Designing a small binder for 7,8-dihydroneopterin aldolase

The binder covered a patch of seed-plant 7,8-dihydroneopterin aldolase made up of a helix, the loop after it, and the enzyme's last strand and tail. The starting design, a 74-residue minibinder, met this surface with a four-stranded sheet, its loops and a helix. All structures and binding outcomes described here were computed, not measured.

Target sequence: MADDKVDIIRPLVEASTNSFKIEKADRLILRGLKFHGYHGVHLQEKETGQTFLVDVDAWLDLRAAGKSDDLSDTVSYTAIYRIAKEVMTGPSHDLLESTAEEISSKIMIHYDRVTAVRVKVAKPDVVVGGPIDYLGVEIFRSRDRDMSI

Starting binder sequence: MPRVVFLFKIPLSDGRVFEFYFNEDRMVLIIVRIDYDLRNPKRYTVRYYQFKVKDLRELGEVIERFVRRILASQ

A model of the two together, with the target as the first chain:
Amino acid sequence: MADDKVDIIRPLVEASTNSFKIEKADRLILRGLKFHGYHGVHLQEKETGQTFLVDVDAWLDLRAAGKSDDLSDTVSYTAIYRIAKEVMTGPSHDLLESTAEEISSKIMIHYDRVTAVRVKVAKPDVVVGGPIDYLGVEIFRSRDRDMSI
Amino acid sequence: MPRVVFLFKIPLSDGRVFEFYFNEDRMVLIIVRIDYDLRNPKRYTVRYYQFKVKDLRELGEVIERFVRRILASQ
């Protein structure tokens, strides 16, 4: 993740100094969103489909909505759910990375109040030689300040 | 979903792509920068910038300023 030169990956121990203000910031939490989809590189995946699980964290300041009790002061869970559903039940992607990227980009493009998003996309029904809960990808995207290009 | 329109994109020969979107409801310009690694185009990074503007004149000014910076960075 993270900061740049880097907003990225670091020497192992050193990376902990980037202590995520994101971890302590307000966020919307969606866990275990379940969809039947047709993503994958193999023909059976594209024809038969399988279950996909999606988790989303969307960071935004929730103080205004917390005080006003007004939905217009936040981003609704339903809006984020619909984006995930649209991507996961829509046209086939070969890679989970591509689905996660599309979900995150739609959130970041359409909901400017969201300052960062984490998206996890998983295949819970994959058989890999032993019992597992899932295989998947997880990405994090945030906004950059207006800096030199 | 909010009314967000795609304006245009600027692909550069060094592997950078800038996409410009405008949220008409909130008057926010969103710029998506994608840096592709030319030697391995499956590798990329994505950055998001946004600018709140008060009217279409300011939108044009911000776009022009950003595009000038992009072109100057080549």
């Amino acid at each position: 993740m993270a900061d740049d030169k880097v907003d990225i990956i670091r020497p192992l121990v050193e990376a902990s100094t980037n202590s995520f203000k994101i971890e302590k910031a307000d966020r919307l939490i969606l866990r275990g969103l379940k969809f039947h989809g047709y993503h994958g590189v193999h023909l059976q995946e594209k024809e038969t489909g399988q279950t996909f699980l999606v988790d989303v964290d969307a960071w935004l300041d929730l103080r205004a909505a917390g005080k006003s009790d007004d939905l217009s002061d936040t981003v609704s869970y339903t809006a984020i759910y619909r984006i995930a559903k649209e991507v996961m039940t829509g046209p086939s992607h070969d890679l989970l990375e591509s689905t996660a990227e599309e979900i995150s980009s739609k959130i970041m493009i359409h909901y400017d109040r969201v300052t960062a998003v984490r998206v996890k996309v998983a295949k819970p029904d994959v058989v890999v030689g032993g019992p597992i809960d899932y295989l998947g990808v997880e990405i994090f995207r945030s906004r950059d300040r207006d800096m030199s290009i | 979903m909010p009314r967000v329109v795609f304006l245009f994109k600027i692909p550069l020969s060094d592997g950078r792509v800038f996409e410009f979107y405008f949220n008409e409801d909130r008057m926010v310009l969103i710029i998506v920068r994608i840096d592709y690694d030319l030697r391995n185009p499956k590798r990329y990074t994505v950055r998001y910038y946004q600018f709140k503007v008060k009217d279409l004149r300011e939108l044009g000014e911000v776009i022009e300023r950003f595009v000038r910076r992009i072109l100057a960075s080549q």

Each mutant was made from the best design so far and compared with it. Changed residues always belong to the binder, and the partners they touched belong to the target.

The first mutant had leucine in place of Val32, which rested on Ile109, and lysine in place of Tyr49, which lay against Asp144. The pair amounted to a large downgrade in predicted binding. No reliable complex emerged, so neither change could be blamed individually.

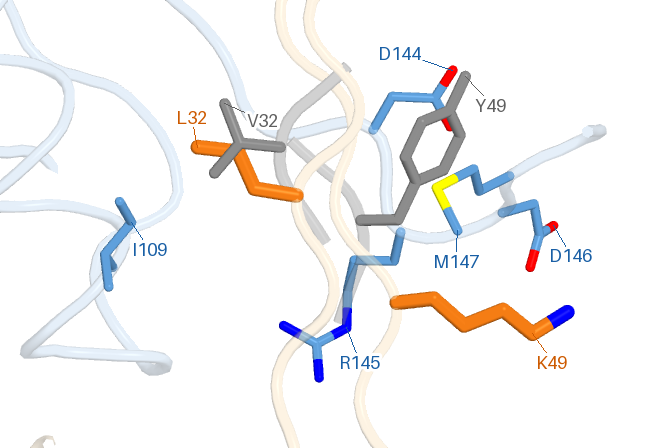
Leu32 and Lys49 near target Ile109, Asp144 and Met147, with old side chains gray, new ones orange and target residues blue. Each close-up shows one of several predicted models, with close polar atoms joined by dashes; the discussion ignores those that don't recur across predictions.

The second carried glutamate in place of Arg47, which touched Asp144, and arginine in place of Gln50, which hydrogen-bonded to Arg143 and the backbone of Asp112. This was likely a major setback, and the binder's position became uncertain. Each change put a like charge beside a former partner, so repulsion may have contributed.

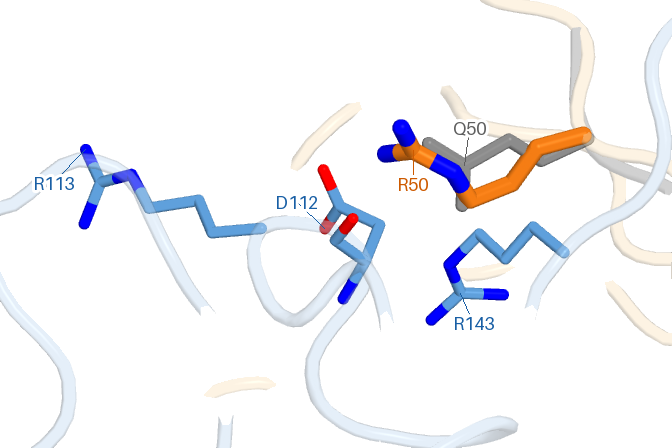
Arg50, laid onto the earlier pose, with target Asp112, Arg113 and Arg143.

Next came leucine in place of Met1, which touched Ile83 and His110, with lysine again in place of Tyr49 beside Asp144. Introducing them brought a steep decline in predicted binding. Leu1 kept the same partners, while Lys49 lay against Met147 instead, and the binder's Tyr48 lost Arg141. Loss of the ring at position 49 was a plausible but unproven cause.

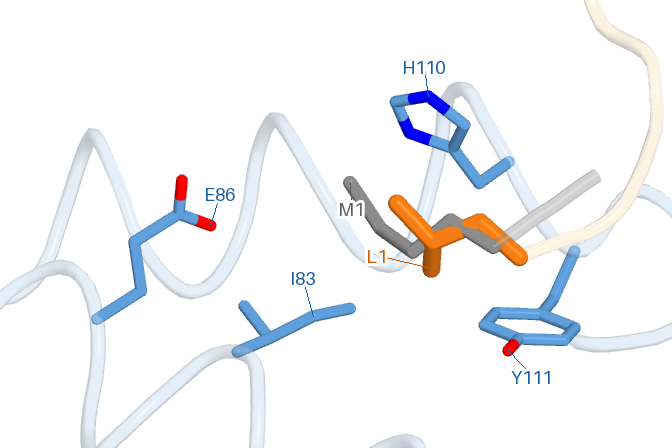
Leu1 with target Ile83, His110 and Tyr111.

Tryptophan in place of Met1, beside Ile83 and His110, was then paired with methionine in place of Arg26, which formed a salt bridge with Asp112 and lay near the like-charged Arg113. Incorporating both sharply reduced predicted affinity and left no dependable model of the complex. Methionine cannot form a salt bridge, though the bulky tryptophan may also have interfered.

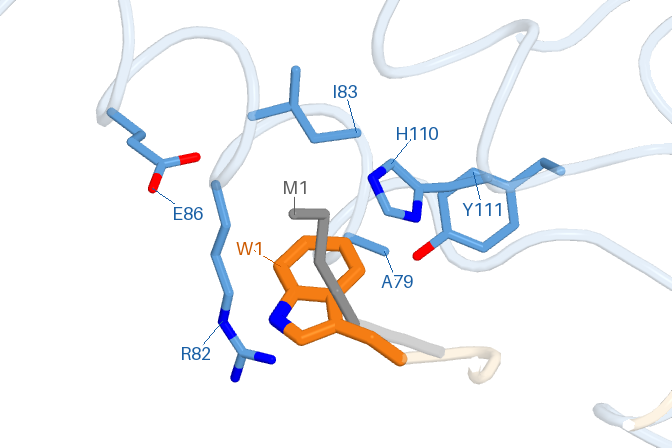
Trp1 with target Ile83, Glu86 and His110.

The fifth mutant had tyrosine in place of both Val4, which touched His110, and Val46, which grazed Glu101 and Arg141. For predicted binding, this was very harmful. The binder found no clear placement, perhaps because one or both rings needed more room than valine.

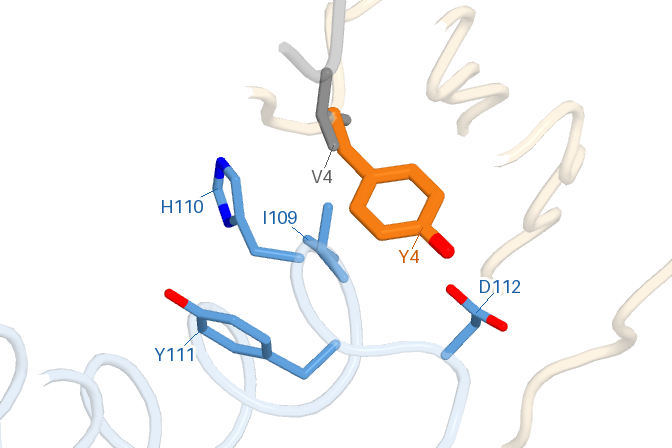
Tyr4, laid onto the earlier pose, with target Ile109, His110 and Tyr111.

The sixth combined tryptophan in place of Val32, beside Ile109, with arginine in place of Tyr44, which hydrogen-bonded to Glu101. This mutant was predicted to engage the target far less strongly, with no trustworthy arrangement. Arginine could in principle pair with glutamate, but any benefit may have been outweighed by crowding at position 32 or loss of the tyrosine ring.

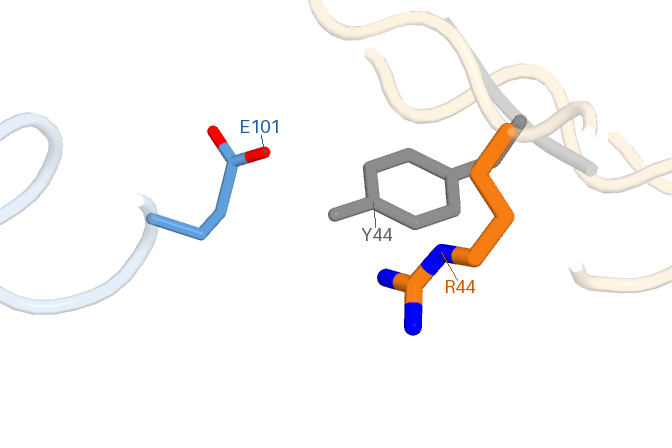
Arg44, laid onto the earlier pose, with target Glu101.

Glutamate in place of Arg26, the partner of Asp112, came with tryptophan in place of Tyr48, which lay against Ser105, Met108, Arg141 and Arg143 and shared a backbone hydrogen bond with Asp144. Together they were a severe downgrade in modelled binding, and the complex was poorly defined. Repulsion from Asp112 and an oversized ring were both possible reasons.

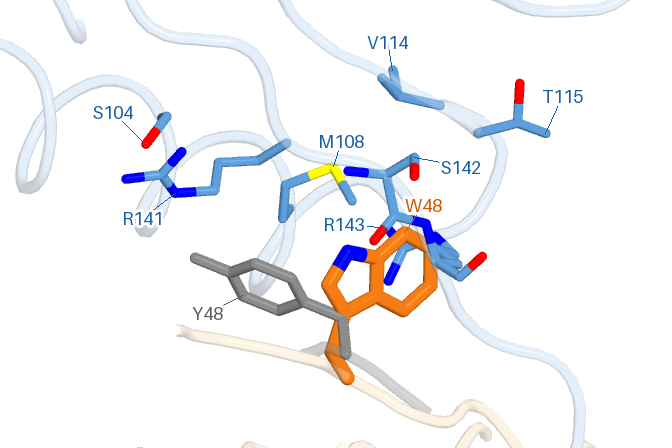
Trp48, laid onto the earlier pose, with target Met108, Arg141 and Arg143.

The eighth mutant had only serine in place of Gln50, the residue hydrogen-bonded to Asp112 and Arg143. This was likely an improvement, and it became the best design so far. Serine merely brushed those partners, but the binder's Phe18 and Ile31 gained contact with Met147, while its Phe66 left Ile149. The shorter side chain may have let the target's tail settle against the sheet, outweighing the lost hydrogen bonds.

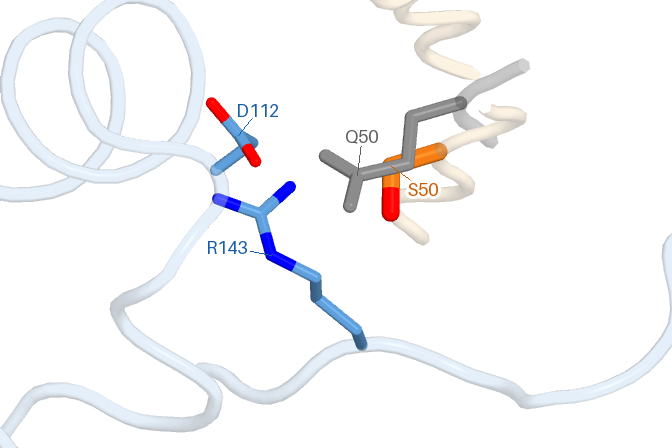
Ser50 with target Asp112 and Arg143.

With Ser50 retained, glycine was tried in place of Arg47, which now only grazed Asp144 and Ser148. Introducing it brought a decline in predicted binding. Glycine still brushed Asp144, but the binder's Phe18 and Ile31 lost Met147 and its Tyr48 lost Arg141, despite new contacts elsewhere on the tail. Glycine's flexibility may have loosened the strand.

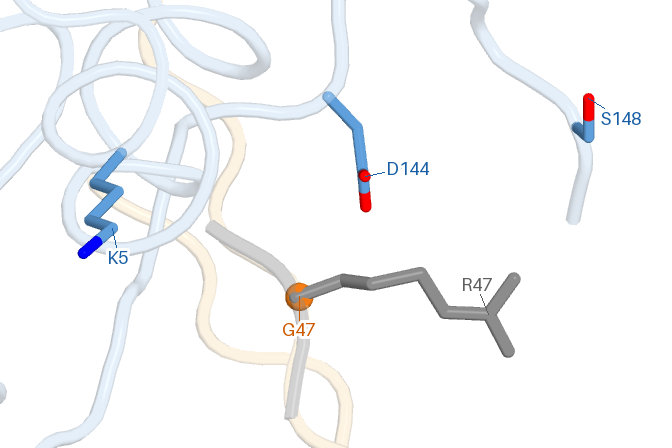
Gly47 with target Asp144 and Ser148.

The tenth mutant had phenylalanine in place of Tyr49, which by now lay against Asp144, Asp146 and Met147. Incorporating it left predicted affinity about the same, and tyrosine was kept. Phenylalanine held the same partners, suggesting that the hydroxyl added little.

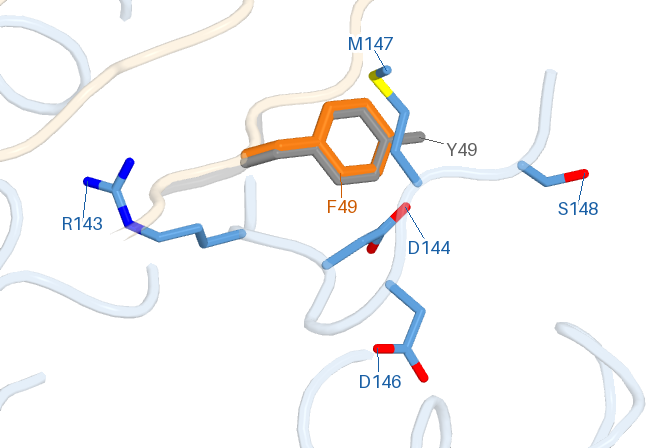
Phe49 with target Asp144, Asp146 and Met147.

Leucine in place of Tyr21, which rested on Ile109, was then combined with lysine in place of Arg26, opposite Asp112. For modelled binding, the pair was very harmful and gave no credible complex. Preserving the positive charge was not enough here; arginine's geometry, the ring at position 21, or both may have mattered.

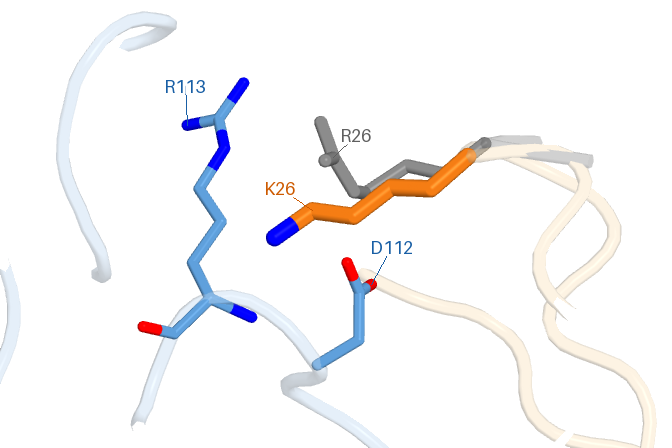
Lys26, laid onto the earlier pose, with target Asp112 and Arg113.

The twelfth mutant had tryptophan in place of Arg69, a helix residue touching Ile149. It was predicted to engage the target less strongly. The binder shifted and Trp69 met Met147, which lost contact with the binder's Phe18 and Ile31. The binder's Arg33 also lost a hydrogen bond to the Ser148 backbone. The large ring may have drawn the tail away from the sheet.

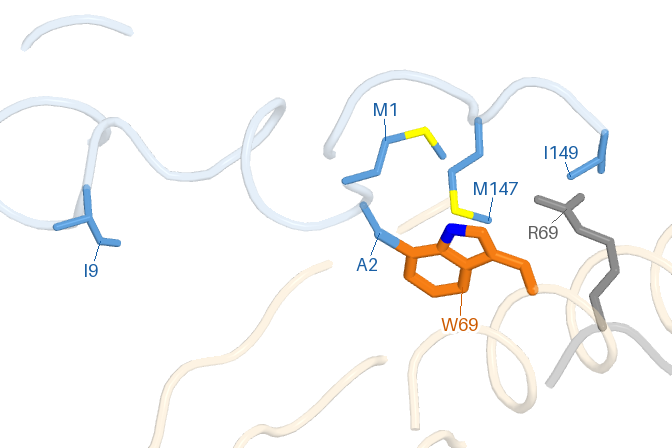
Trp69 with target Ile9, Met147 and Ile149.

Asparagine in place of Arg16 altered a residue that only skimmed Ile149. It proved a downgrade in predicted binding. Asn16 made no lasting contact with the target. Arginine's reach and charge may have suited the end of the target chain, though so light a contact explained little.

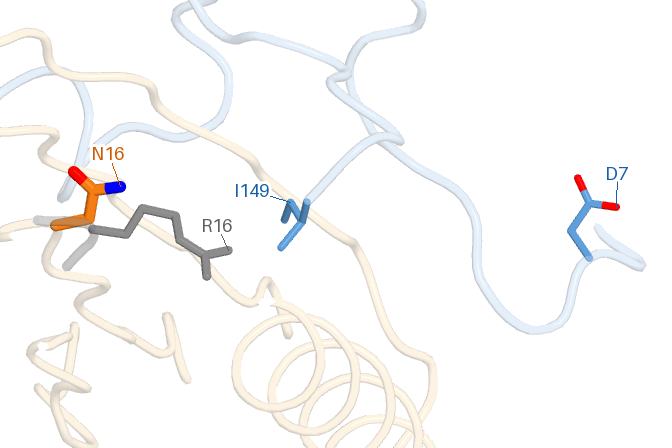
Asn16 with target Asp7 and Ile149.

The fourteenth mutant had glutamine in place of Arg26, the partner of Asp112, and tyrosine in place of Phe51, which grazed Met147. This was likely a major setback. Tyr51 touched Asp146 and hydrogen-bonded to the Met147 backbone, and the binder's Ile30 and Ser50 gained contacts, but Gln26 hardly reached Asp112. The missing salt bridge was a plausible cause, though not an isolated one.

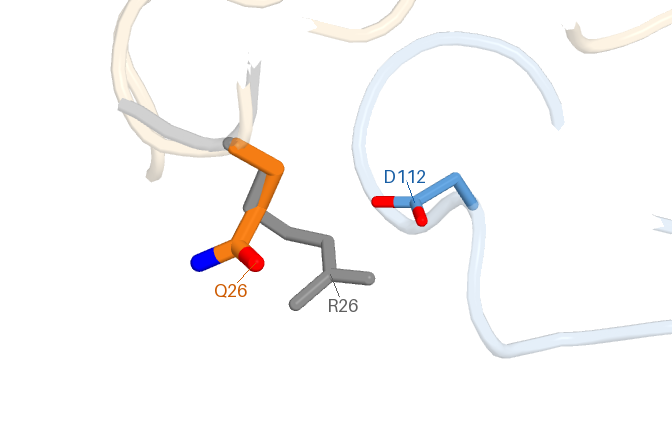
Gln26 with target Asp112, the old binder laid onto the new pose.

Arginine was next put in place of Ile30, which lightly touched Ile109 and Arg143. Introducing it brought a steep decline in predicted binding, with no well-defined complex. A long, positive side chain probably fitted badly between a hydrophobic residue and another arginine.

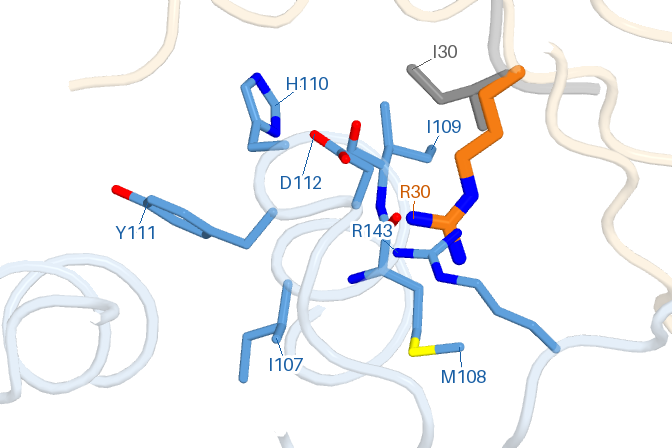
Arg30, laid onto the earlier pose, with target Met108, Ile109 and Arg143.

The sixteenth mutant had methionine in place of Val28, beside Asp112, and isoleucine in place of Tyr49, beside Asp144, Asp146 and Met147. Incorporating them reduced predicted affinity. Met28 kept its partner, but Ile49 missed Asp146 and the binder's Tyr48 lost Arg141, despite gains that included a salt bridge from its Arg47 to Asp144. Isoleucine may have covered the tail less well than a flat ring.

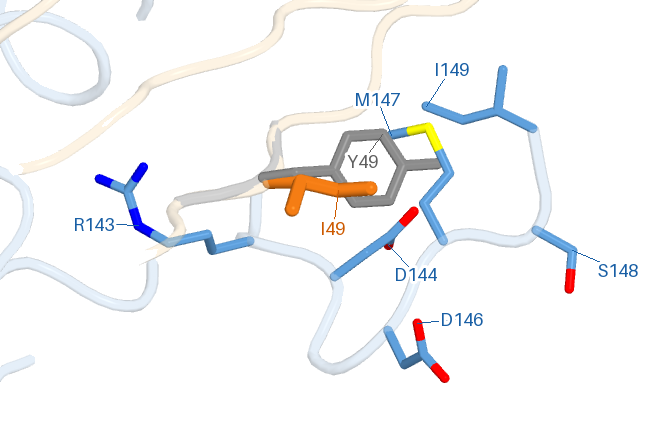
Ile49 with target Asp144, Asp146 and Met147.

Methionine in place of Ile30, near Ile109 and Arg143, was paired with serine in place of Ile70, which rested on Ile149. For predicted binding, this was very harmful. Met30 reached Ile109 and Asp112, but Ser70 had no stable partner and the binder shifted. Its Phe18 and Ile31 lost Met147, and its Arg33 lost Ser148. New polar contacts apparently could not replace the hydrophobic grip on the tail.

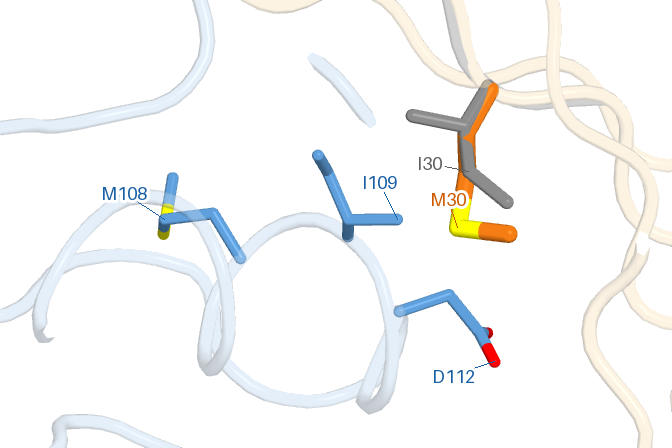
Met30 with target Met108, Ile109 and Asp112, the old binder laid onto the new pose.

The eighteenth mutant had phenylalanine in place of Tyr21, beside Ile109. It was predicted to engage the target about as strongly as the best design so far, and tyrosine stayed. The ring still met Ile109, so the hydroxyl appeared dispensable.

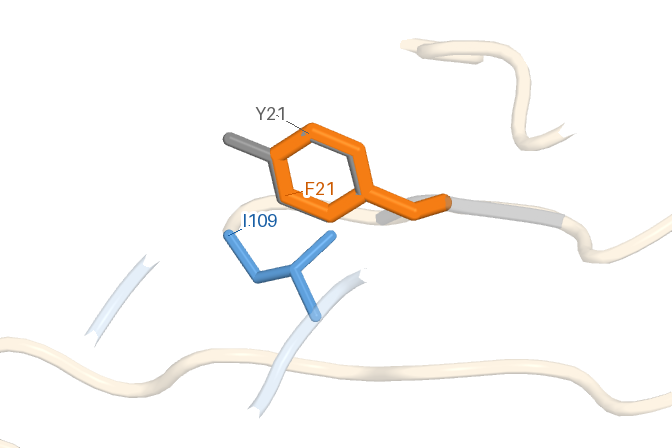
Phe21 with target Ile109.

The nineteenth combined valine in place of Ile30, which skimmed Ile109 and Arg143, with leucine in place of Phe66, which now touched Met147. The pair was an upgrade in predicted binding, and both changes were kept. Val30 brushed Met108, Ile109 and Arg143, while Leu66 met Ile9 near the start of the target chain. The binder's Phe51 settled against Met147, and its Asn23 hydrogen-bonded to the His110 backbone. Smaller hydrophobic side chains may have allowed a closer fit, though the credit could not be divided.

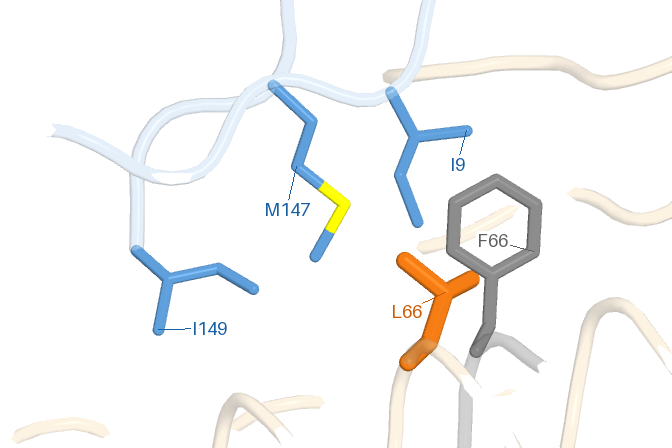
Leu66 with target Ile9, Met147 and Ile149.

That mutant, carrying Val30, Ser50 and Leu66, was the best overall. Its interface was modelled with confidence, and it was predicted to bind far better than the starting design.

Final binder sequence: MPRVVFLFKIPLSDGRVFEFYFNEDRMVLVIVRIDYDLRNPKRYTVRYYSFKVKDLRELGEVIERLVRRILASQ

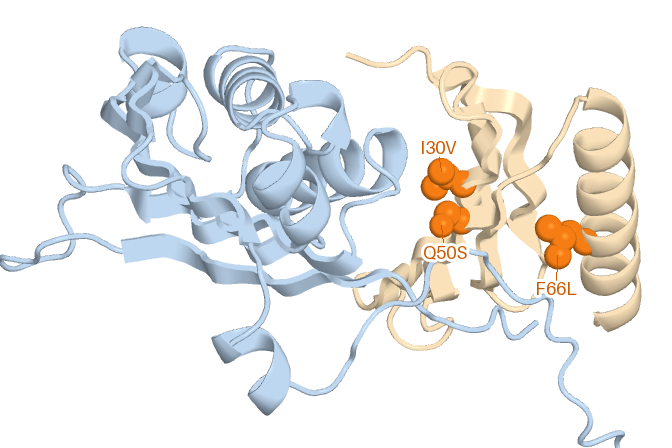
The final complex, with the target pale blue, the binder pale orange and side chains that differ from the start as orange spheres.

The predictions favored a largely hydrophobic binder face with a few polar anchors. Against the target's helix, binder Met1, Pro2 and Val4 surrounded His110, Tyr21 and Val32 covered Ile109, and Tyr44 hydrogen-bonded to Glu101. Binder Tyr48 bridged the helix and last strand, pairing its backbone with target Asp144. Arg26 supplied the salt bridge to target Asp112, and every mutant lacking it fared far worse, though each carried a second change.

Along the target's tail, the predictions favored nonpolar cover for Met147 from binder Phe18, Ile31, Tyr49 and Phe51, and for Ile149 from Ile70, with Leu66 reaching target Ile9. Either tyrosine or phenylalanine served at binder positions 21 and 49. Serine was favored over glutamine at 50, and modest hydrophobic side chains at 30 and 66 as a pair. The predictions argued against arginine at 30, against the tested replacements for the arginines at 16, 47 and 69, and, less certainly, against bulky rings at 1, 4, 32 and 46.